A minibinder against a bacterial CYTH domain-containing protein

One tyrosine stands out on this bacterial CYTH domain-containing protein: it lies on a strand where every helix of the starting 72-residue minibinder reaches it. Around it are further aromatic and aliphatic side chains, bordered by charged loops. All structures and binding effects described here are computational predictions rather than measurements.

Target sequence: MEIERKFTIKELPVDLDSHTCLLIEQAYLNTDPVIRIRRQDDDYYLTYKGKGLMAREEYNLPLTREAYEHLLPKADGNIITKKRYLFPISVPSFREGYQPESMPSLTIELDVFEAPFAPLIIAEVEFPDKEMADAFLPPDWFLADVTLDKRYHNSNLSRMKDPASLQNSSSLQDPSFLQG

Starting binder sequence: SEELIARLRAINEQPQEDLEDIEERSRDADPEEAERYAEVYAIILAIKRALIRAVRLDPDLYEFFVRPAGDD

The predicted pose of the binder on its target:
């Protein structure tokens, strides 16, 4: 459930608008420890992430819209706004020699970021276990696996003083793909 | 029950290291930072107390509010 891989992409899929789209806005009231508020369409919540020695847990509290709007001006850092498109993978590809016991239901979460992070686009896929995550072969329109690149983590995006610097990184797609 | 007690103990104990660290950092902070730390401290206490009350009412709510942390 908590195992995911992150990718940059070569190009936007032609059928982007035919997929379910979630409007996501989130901001950090604090990054260490994490106190985060998030809006996902009409759902609002506050999260505290603990440091637990054995297993790290997060505590989630539902918020009313009014409470969320009251807290948002207290954000410390960048507000992260993105559209998340959901692309089901009916027949995922895996490396030779890997055989899942049953066909998994995988979903690509394609995040199209708004200013100040535009034109950043990140695809994420969650896996039931590490073996499947390691065996997964991304579709041809994915580019670089950036799972371990901390620059793409939300807490780092929140603290980033110069979001435009991501556009100059060799790990980002050519900005021209966002104009097409 | 034993499950209820374990869940209440977990909610109470998990934030303790963060609360102690915040108190320590607050002592060395300038006034603006200290105010921020006081707000973070109050939020952590408020969510902890709300969850304890919710789980006392219905222990199954633990799994609704408390989840394994993802990467951030």
């Amino acid at each position: 459930m908590e195992i995911e891989r992150k990718f940059t992409i070569k190009e936007l899929p032609v059928d982007l608008d035919s997929h379910t789209c979630l409007l996501i806005e989130q901001a950090y009231l604090n990054t260490d420890p994490v106190i985060r508020i998030r809006r996902q369409d009409d759902d609002y919540y506050l999260t505290y992430k603990g440091k637990g020695l054995m297993a790290r847990e997060e505590y989630n509290l539902p918020l009313t819209r009014e409470a969320y709007e009251h807290l948002l001006p207290k954000a410390d850092g960048n507000i992260i706004t993105k559209k998340r498109y959901l692309f089901p993978i009916s027949v995922p590809s895996f490396r030779e020699g890997y055989q899942p016991e049953s066909m998994p239901s995988l979903t690509i979460e394609l995040d199209v970021f708004e200013a100040p992070f535009a034109p950043l686009i990140i695809a994420e896929v969650e896996f039931p276990d590490k073996e499947m995550a390691d065996a997964f072969l991304p579709p041809d329109w994915f580019l670089a696996d950036v799972t371990l690149d901390k620059r793409y983590h939300n807490s780092n995006l929140s603290r980033m003083k110069d979001p435009a610097s991501l556009q100059n990184s060799s790990s980002l797609q050519d900005p021209s793909f966002l104009q097409g | 029950s034993e499950e209820l007690i374990a869940r209440l103990r977990a909610i109470n104990e998990q934030p303790q290291e963060d609360l102690e660290d915040i108190e320590e950092r607050s002592r060395d902070a300038d006034p603006e930072e200290a105010e921020r730390y006081a707000e973070v401290y109050a939020i952590i206490l408020a969510i902890k107390r709300a969850l304890i009350r919710a789980v006392r009412l219905d222990p199954d709510l633990y799994e609704f509010f408390v989840r394994p942390a993802g990467d951030d």

That tyrosine is the target's Tyr59. Every change is made in the binder, and each design is built on and compared with the best so far, called the incumbent.

The first design combines Y62L, R67S and P68I, and scores far below the starting binder. Binder Arg67, in the tail after helix 3, had formed a backbone hydrogen bond with target Glu58, while Tyr62 and Pro68 only grazed the target. The variant cannot be placed reliably, and no single change can be blamed.

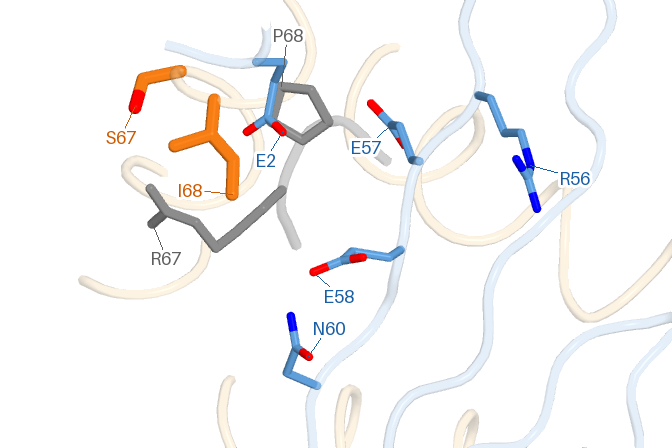
P68I and R67S, overlaid on the earlier pose near target Arg56, Glu57, Glu58 and Asn60, with old side chains gray, new ones orange and target residues blue. Throughout, dashed lines are the polar contacts of just the one model drawn; a bond that most other predictions lack is treated as absent in the text.

With I43G, the predicted effect is negative. Ile43 in binder helix 2 lay against target Ile35 and Leu46, and no dependable pose remains without it. Glycine probably both empties this hydrophobic contact and loosens the helix.

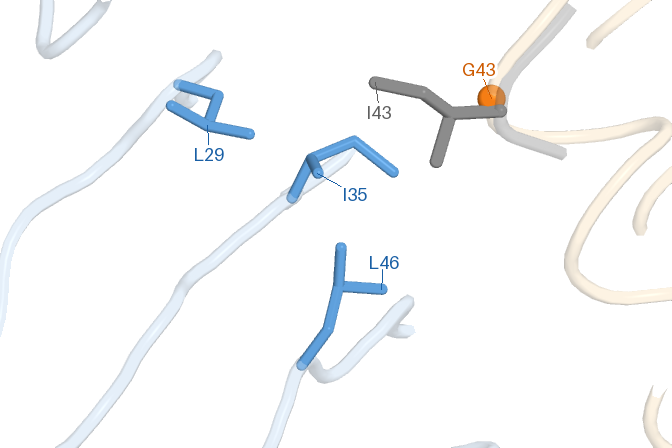
I43G, overlaid on the earlier pose beside target Leu29, Ile35 and Leu46.

A10S, R36L and E39K together make the modelled interaction much weaker. Binder Ala10 was marginal, but in helix 2, Arg36 paired with target Asp76 and Glu39 with target Lys74. Removing one charge and reversing the other plausibly explains why the pose becomes uncertain.

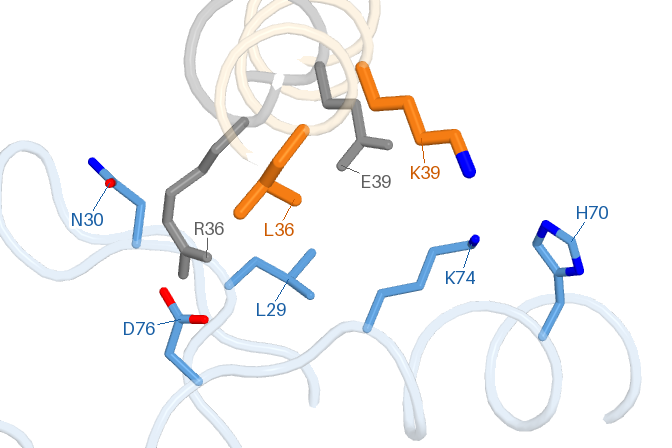
R36L and E39K with target Leu29, Asn30, Lys74 and Asp76.

A design carrying E13R, P15Q and A69D scores below the incumbent. Binder Glu13 had no stable contact, Pro15 rested on target Tyr48 and Tyr59, and Ala69 fitted against target Lys49, Arg56 and Glu57. Larger, polar side chains may suit those last two positions poorly, but there is no trustworthy pose to confirm it.

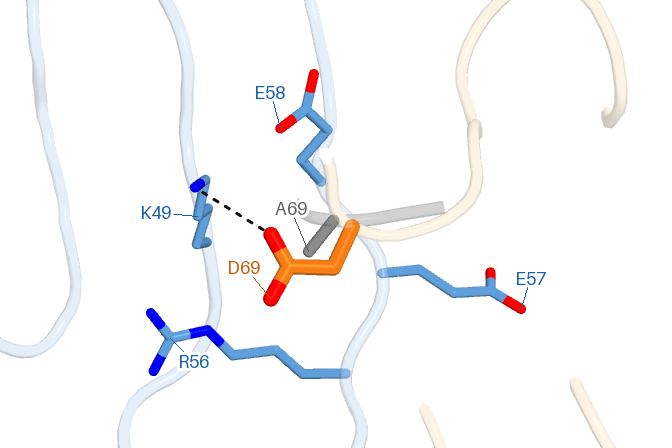
A69D with target Lys49, Arg56, Glu57 and Glu58.

Y62N alone has a negative predicted effect. Tyr62 in binder helix 3 only brushed target Glu57, so its contacts do not explain why the variant lacks a settled pose. The ring may instead support the binder's own fold.

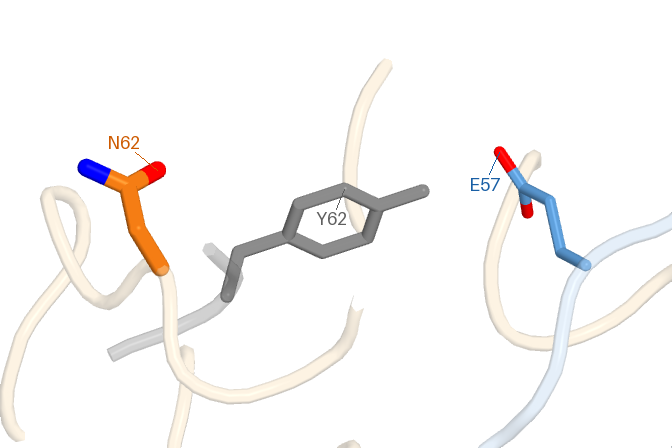
Y62N, overlaid on the earlier pose beside target Glu57.

After Q14T, the modelled interaction is far weaker. Gln14 in binder helix 1 lay on target Tyr59, and the threonine variant has no convincing placement. A shorter, beta-branched side chain may lack the necessary reach, and it is less suited to a helix.

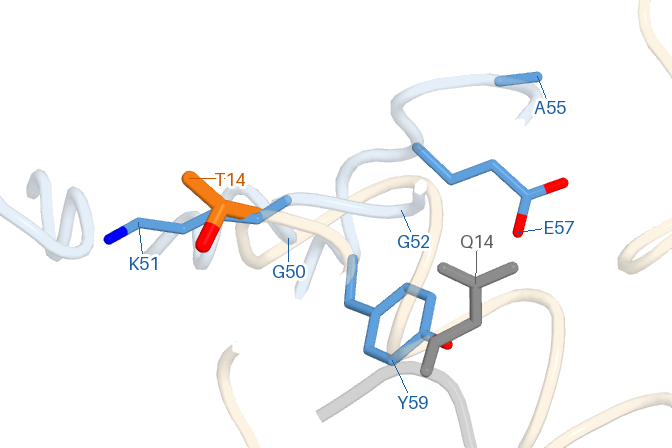
Q14T, overlaid on the earlier pose near target Gly50, Lys51, Glu57 and Tyr59.

The combination of P15I, R36Q and A69D scores well below the incumbent. It disturbs the binder's contacts with the target's tyrosines, with its Asp76 and with its Arg56 region all at once. The pose is unresolved, and the causes cannot be separated.

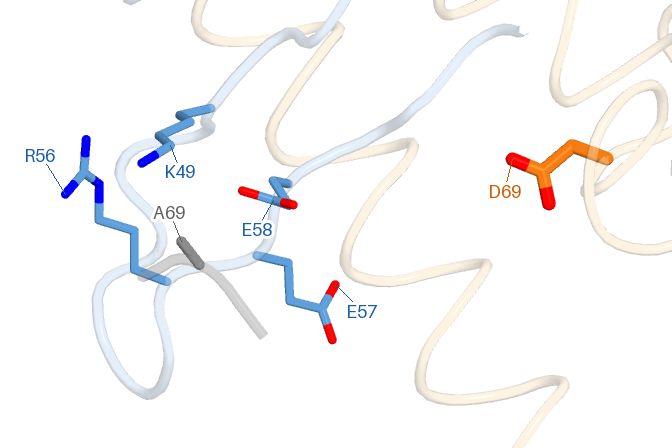
A69D, overlaid on the earlier pose near target Lys49, Arg56 and Glu57.

For V40I, the predicted effect is about neutral. This position in binder helix 2 stays against target Asn30, and isoleucine also reaches target Ile35. The extra methyl group seems to fit without helping, so the starting binder remains the incumbent.

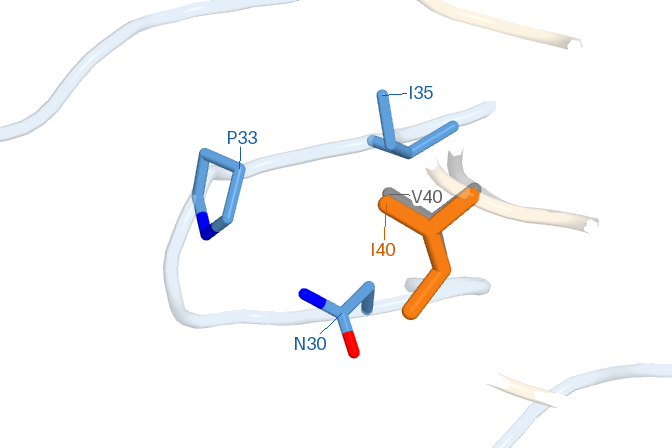
V40I with target Asn30, Pro33 and Ile35.

Q14L, F65Y and D72T have a strongly negative predicted effect. Binder Gln14 met target Tyr59, Phe65 lay on target Pro62, and the terminal Asp72 formed salt bridges with target Arg36 and Lys49. Threonine gives up that side-chain charge, though any of the changes could account for the unreliable pose.

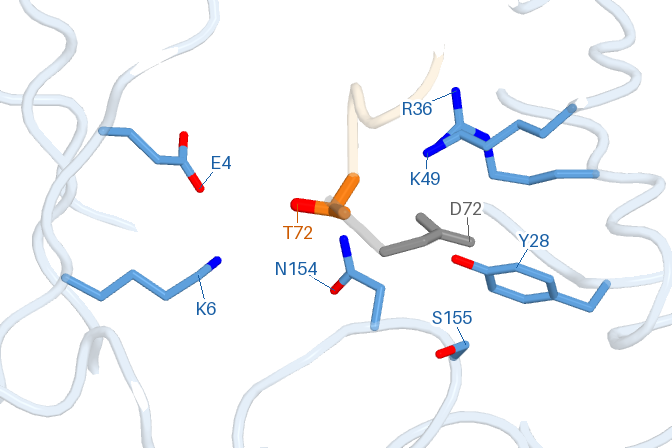
D72T, overlaid on the earlier pose near target Tyr28, Arg36, Lys49 and Ser155.

With I47V, F64R and P68R, the modelled interaction gets stronger. Val47 in binder helix 2 keeps target Tyr59 but loses Leu61, while binder Val40 gains target Ile35. In the binder's tail, Arg68 lies against target Met1 and Ala55, whereas Arg64 in helix 3, like the phenylalanine before it, has no lasting contact. Helix 2 may be settling differently, or the tail gaining support. All three changes are carried forward in the new incumbent.

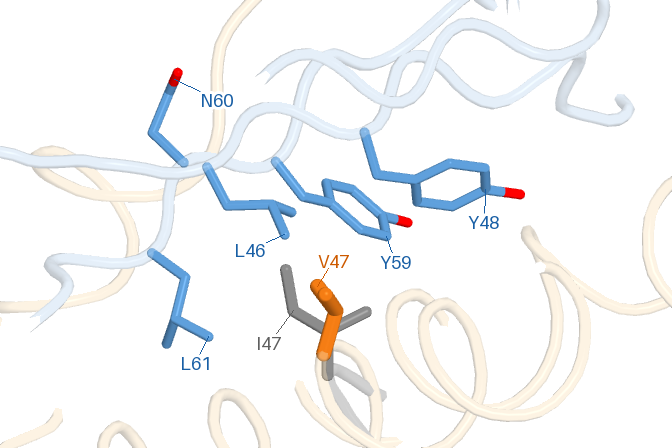
I47V with target Leu46, Tyr48, Tyr59 and Leu61.

Adding I11V gives a positive predicted effect. Ile11 in binder helix 1 hardly met target Tyr59, but valine sits against it. Binder Val47 now reaches target Tyr48 and Leu61, and binder Gln14 trades a hydrogen bond to Tyr59 for contact with target Gly50. Binder Asp18 and Ile22 lose packing with target Lys51 and Pro33, respectively. The smaller side chain apparently lets the helices seat better on the tyrosines, and this design becomes the incumbent.

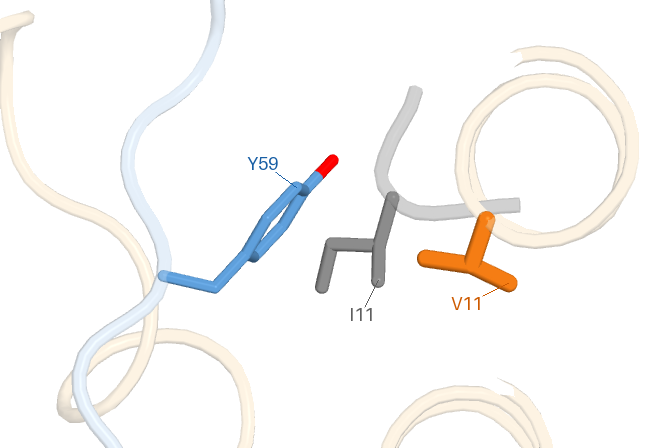
I11V beside target Tyr59.

P15M scores far below the incumbent. Methionine in binder helix 1 still touches target Tyr48, as proline did. Binder Ile44 gains that ring too, while binder Arg67 loses packing on target Glu58. These small shifts do not explain so large a drop, which may reflect proline's role in shaping the helix.

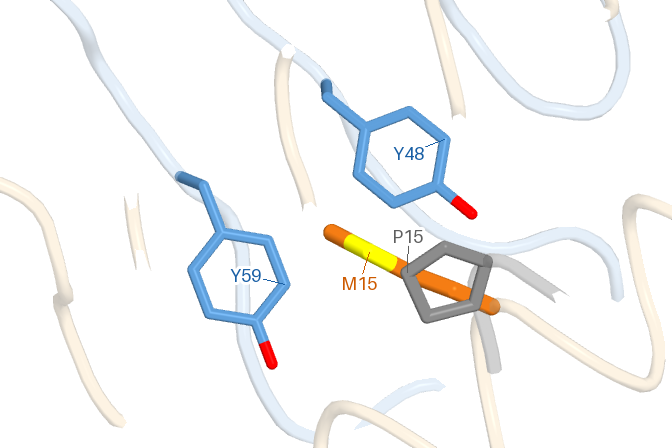
P15M with target Tyr48 and Tyr59.

The modelled interaction gets much weaker with Q14E, Y37E and R67H. Binder Gln14 lay against target Gly50, Tyr37 skimmed target Asn30, and Arg67 ran along target Glu58. No credible pose emerges. Added negative charge near the target's acidic residues is one possible cause.

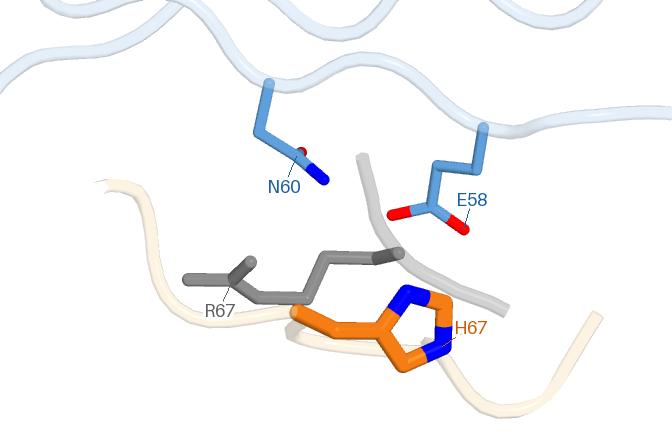
R67H, overlaid on the earlier pose beside target Glu58 and Asn60.

For Q14W, P15V and R64L, the predicted effect is sharply negative. Binder Arg64 was peripheral, but Gln14 and Pro15 sat against target Gly50 and Tyr48. A bulky tryptophan and the loss of proline may both disrupt that fit, although the placement is too uncertain to tell.

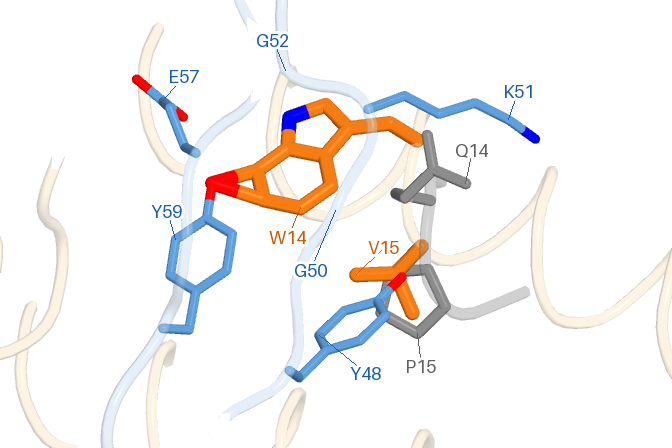
Q14W and P15V with target Tyr48, Gly50, Glu57 and Tyr59.

P15K, D18H and D21Q also score far below the incumbent. In binder helix 1, Pro15 touched target Tyr48, Asp18 hydrogen-bonded to Tyr48 and the backbone of target Lys51, and Asp21 formed a salt bridge with Lys51. Removing both acids and adding a lysine probably mismatches this basic loop, and the variant finds no firm pose.

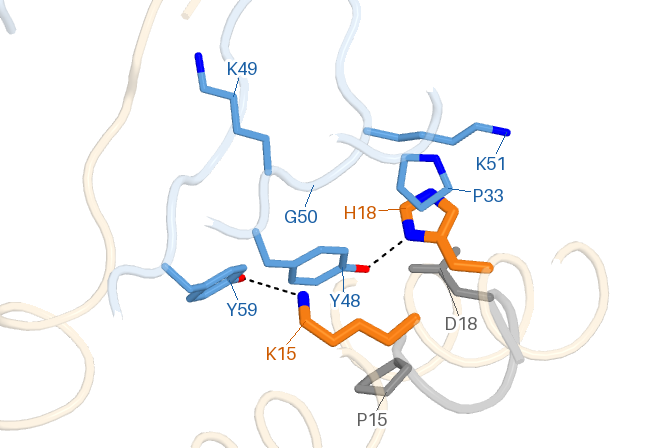
D18H and P15K with target Pro33, Tyr48, Lys51 and Tyr59.

R68Y makes the modelled interaction weaker. In the incumbent, the binder's Arg68 only grazes target Met1, whereas tyrosine lies against both Met1 and Glu57, and binder Ile44 gains target Tyr48. The added contacts do not explain the result; positive charge may simply suit this acidic neighbourhood better.

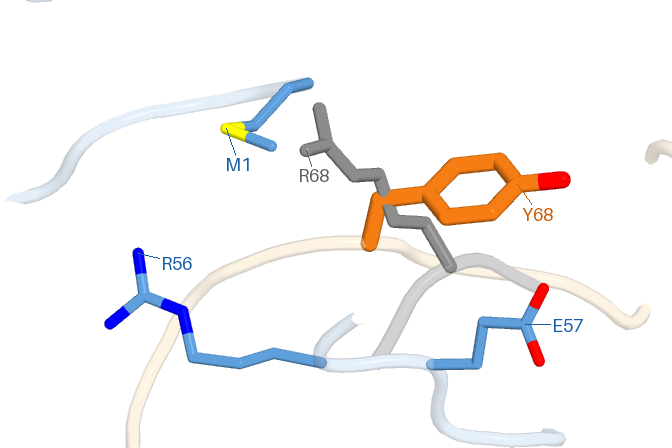
R68Y with target Met1, Arg56 and Glu57.

R36Q, now on its own, has a negative predicted effect. Glutamine in binder helix 2 keeps the hydrogen bond to the backbone of target Leu29 and adds one to Lys74, but loses Asn30 and the salt bridge with Asp76. Binder Ile44 gains target Tyr48 and binder Asp72 pairs with the target's Arg36, without making up the difference. A neutral amide appears to be a poor substitute for arginine here.

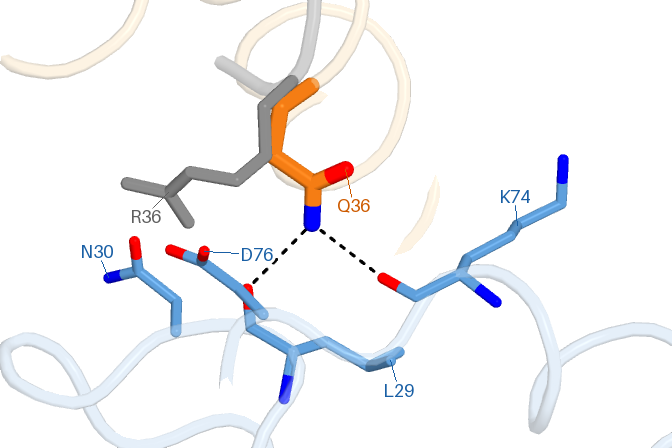
R36Q with target Leu29, Asn30, Lys74 and Asp76.

A design with E23R, A34R and V66K scores above the incumbent. Binder positions 23 and 34 make no regular contact before or after. In helix 3, Lys66 keeps valine's contact with target Tyr59 and turns simple packing on target Glu57 into a salt bridge. Binder Arg67 moves its backbone hydrogen bond from target Glu58 to Asn60, binder Ala69 gains target Tyr45, and binder Gln14 gains Glu57. The salt bridge is the most visible explanation, but the added positive charge elsewhere may contribute. All three changes are kept.

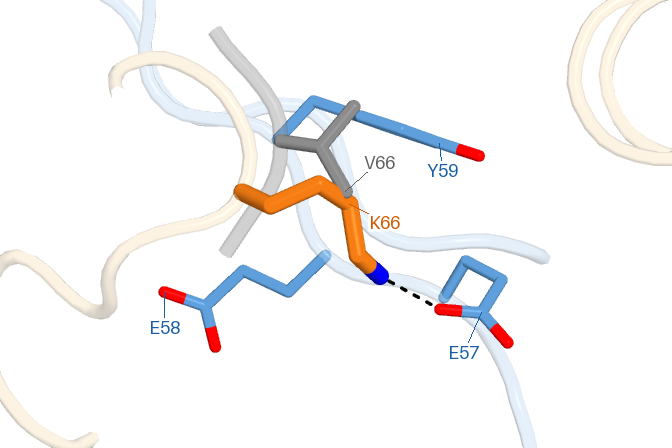
V66K with target Glu57, Glu58 and Tyr59.

This last design is the best overall and scores far above the start, with a confidently predicted interface. It carries I11V, E23R, A34R, I47V, F64R, V66K and P68R.

Final binder sequence: SEELIARLRAVNEQPQEDLEDIRERSRDADPEERERYAEVYAIILAVKRALIRAVRLDPDLYERFKRRAGDD

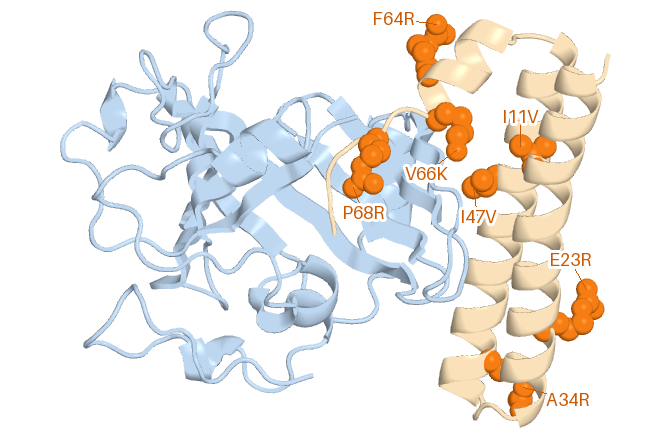
The final complex, with the target pale blue, the binder pale orange and side chains that differ from the start as orange spheres.

The predictions favor compact hydrophobic side chains over the target's Tyr48, Tyr59 and Leu61: valine at binder position 11, proline at 15 and, with less direct evidence, valine at 47. They favor keeping binder Ile43 against target Ile35 and binder Gln14 beside target Tyr48, Gly50 and Glu57. Position 40 accepts valine or isoleucine.

Around this centre, the predictions favor complementary charges, most clearly binder Arg36 against target Asp76, along with arginine over tyrosine at 68. Binder Lys66 opposite target Glu57, Glu39 opposite target Lys74, and Asp18 and Asp21 near target Lys51 fit the same pattern, though they were changed only in combinations. The binder's backbone at 65 and 67 also hydrogen-bonds to target Asn60. The models argue against replacing the binder's Gln14 or Pro15, stripping the side chain from 43, neutralizing 36, or assuming that a residue with little contact, such as Tyr62, is free to change.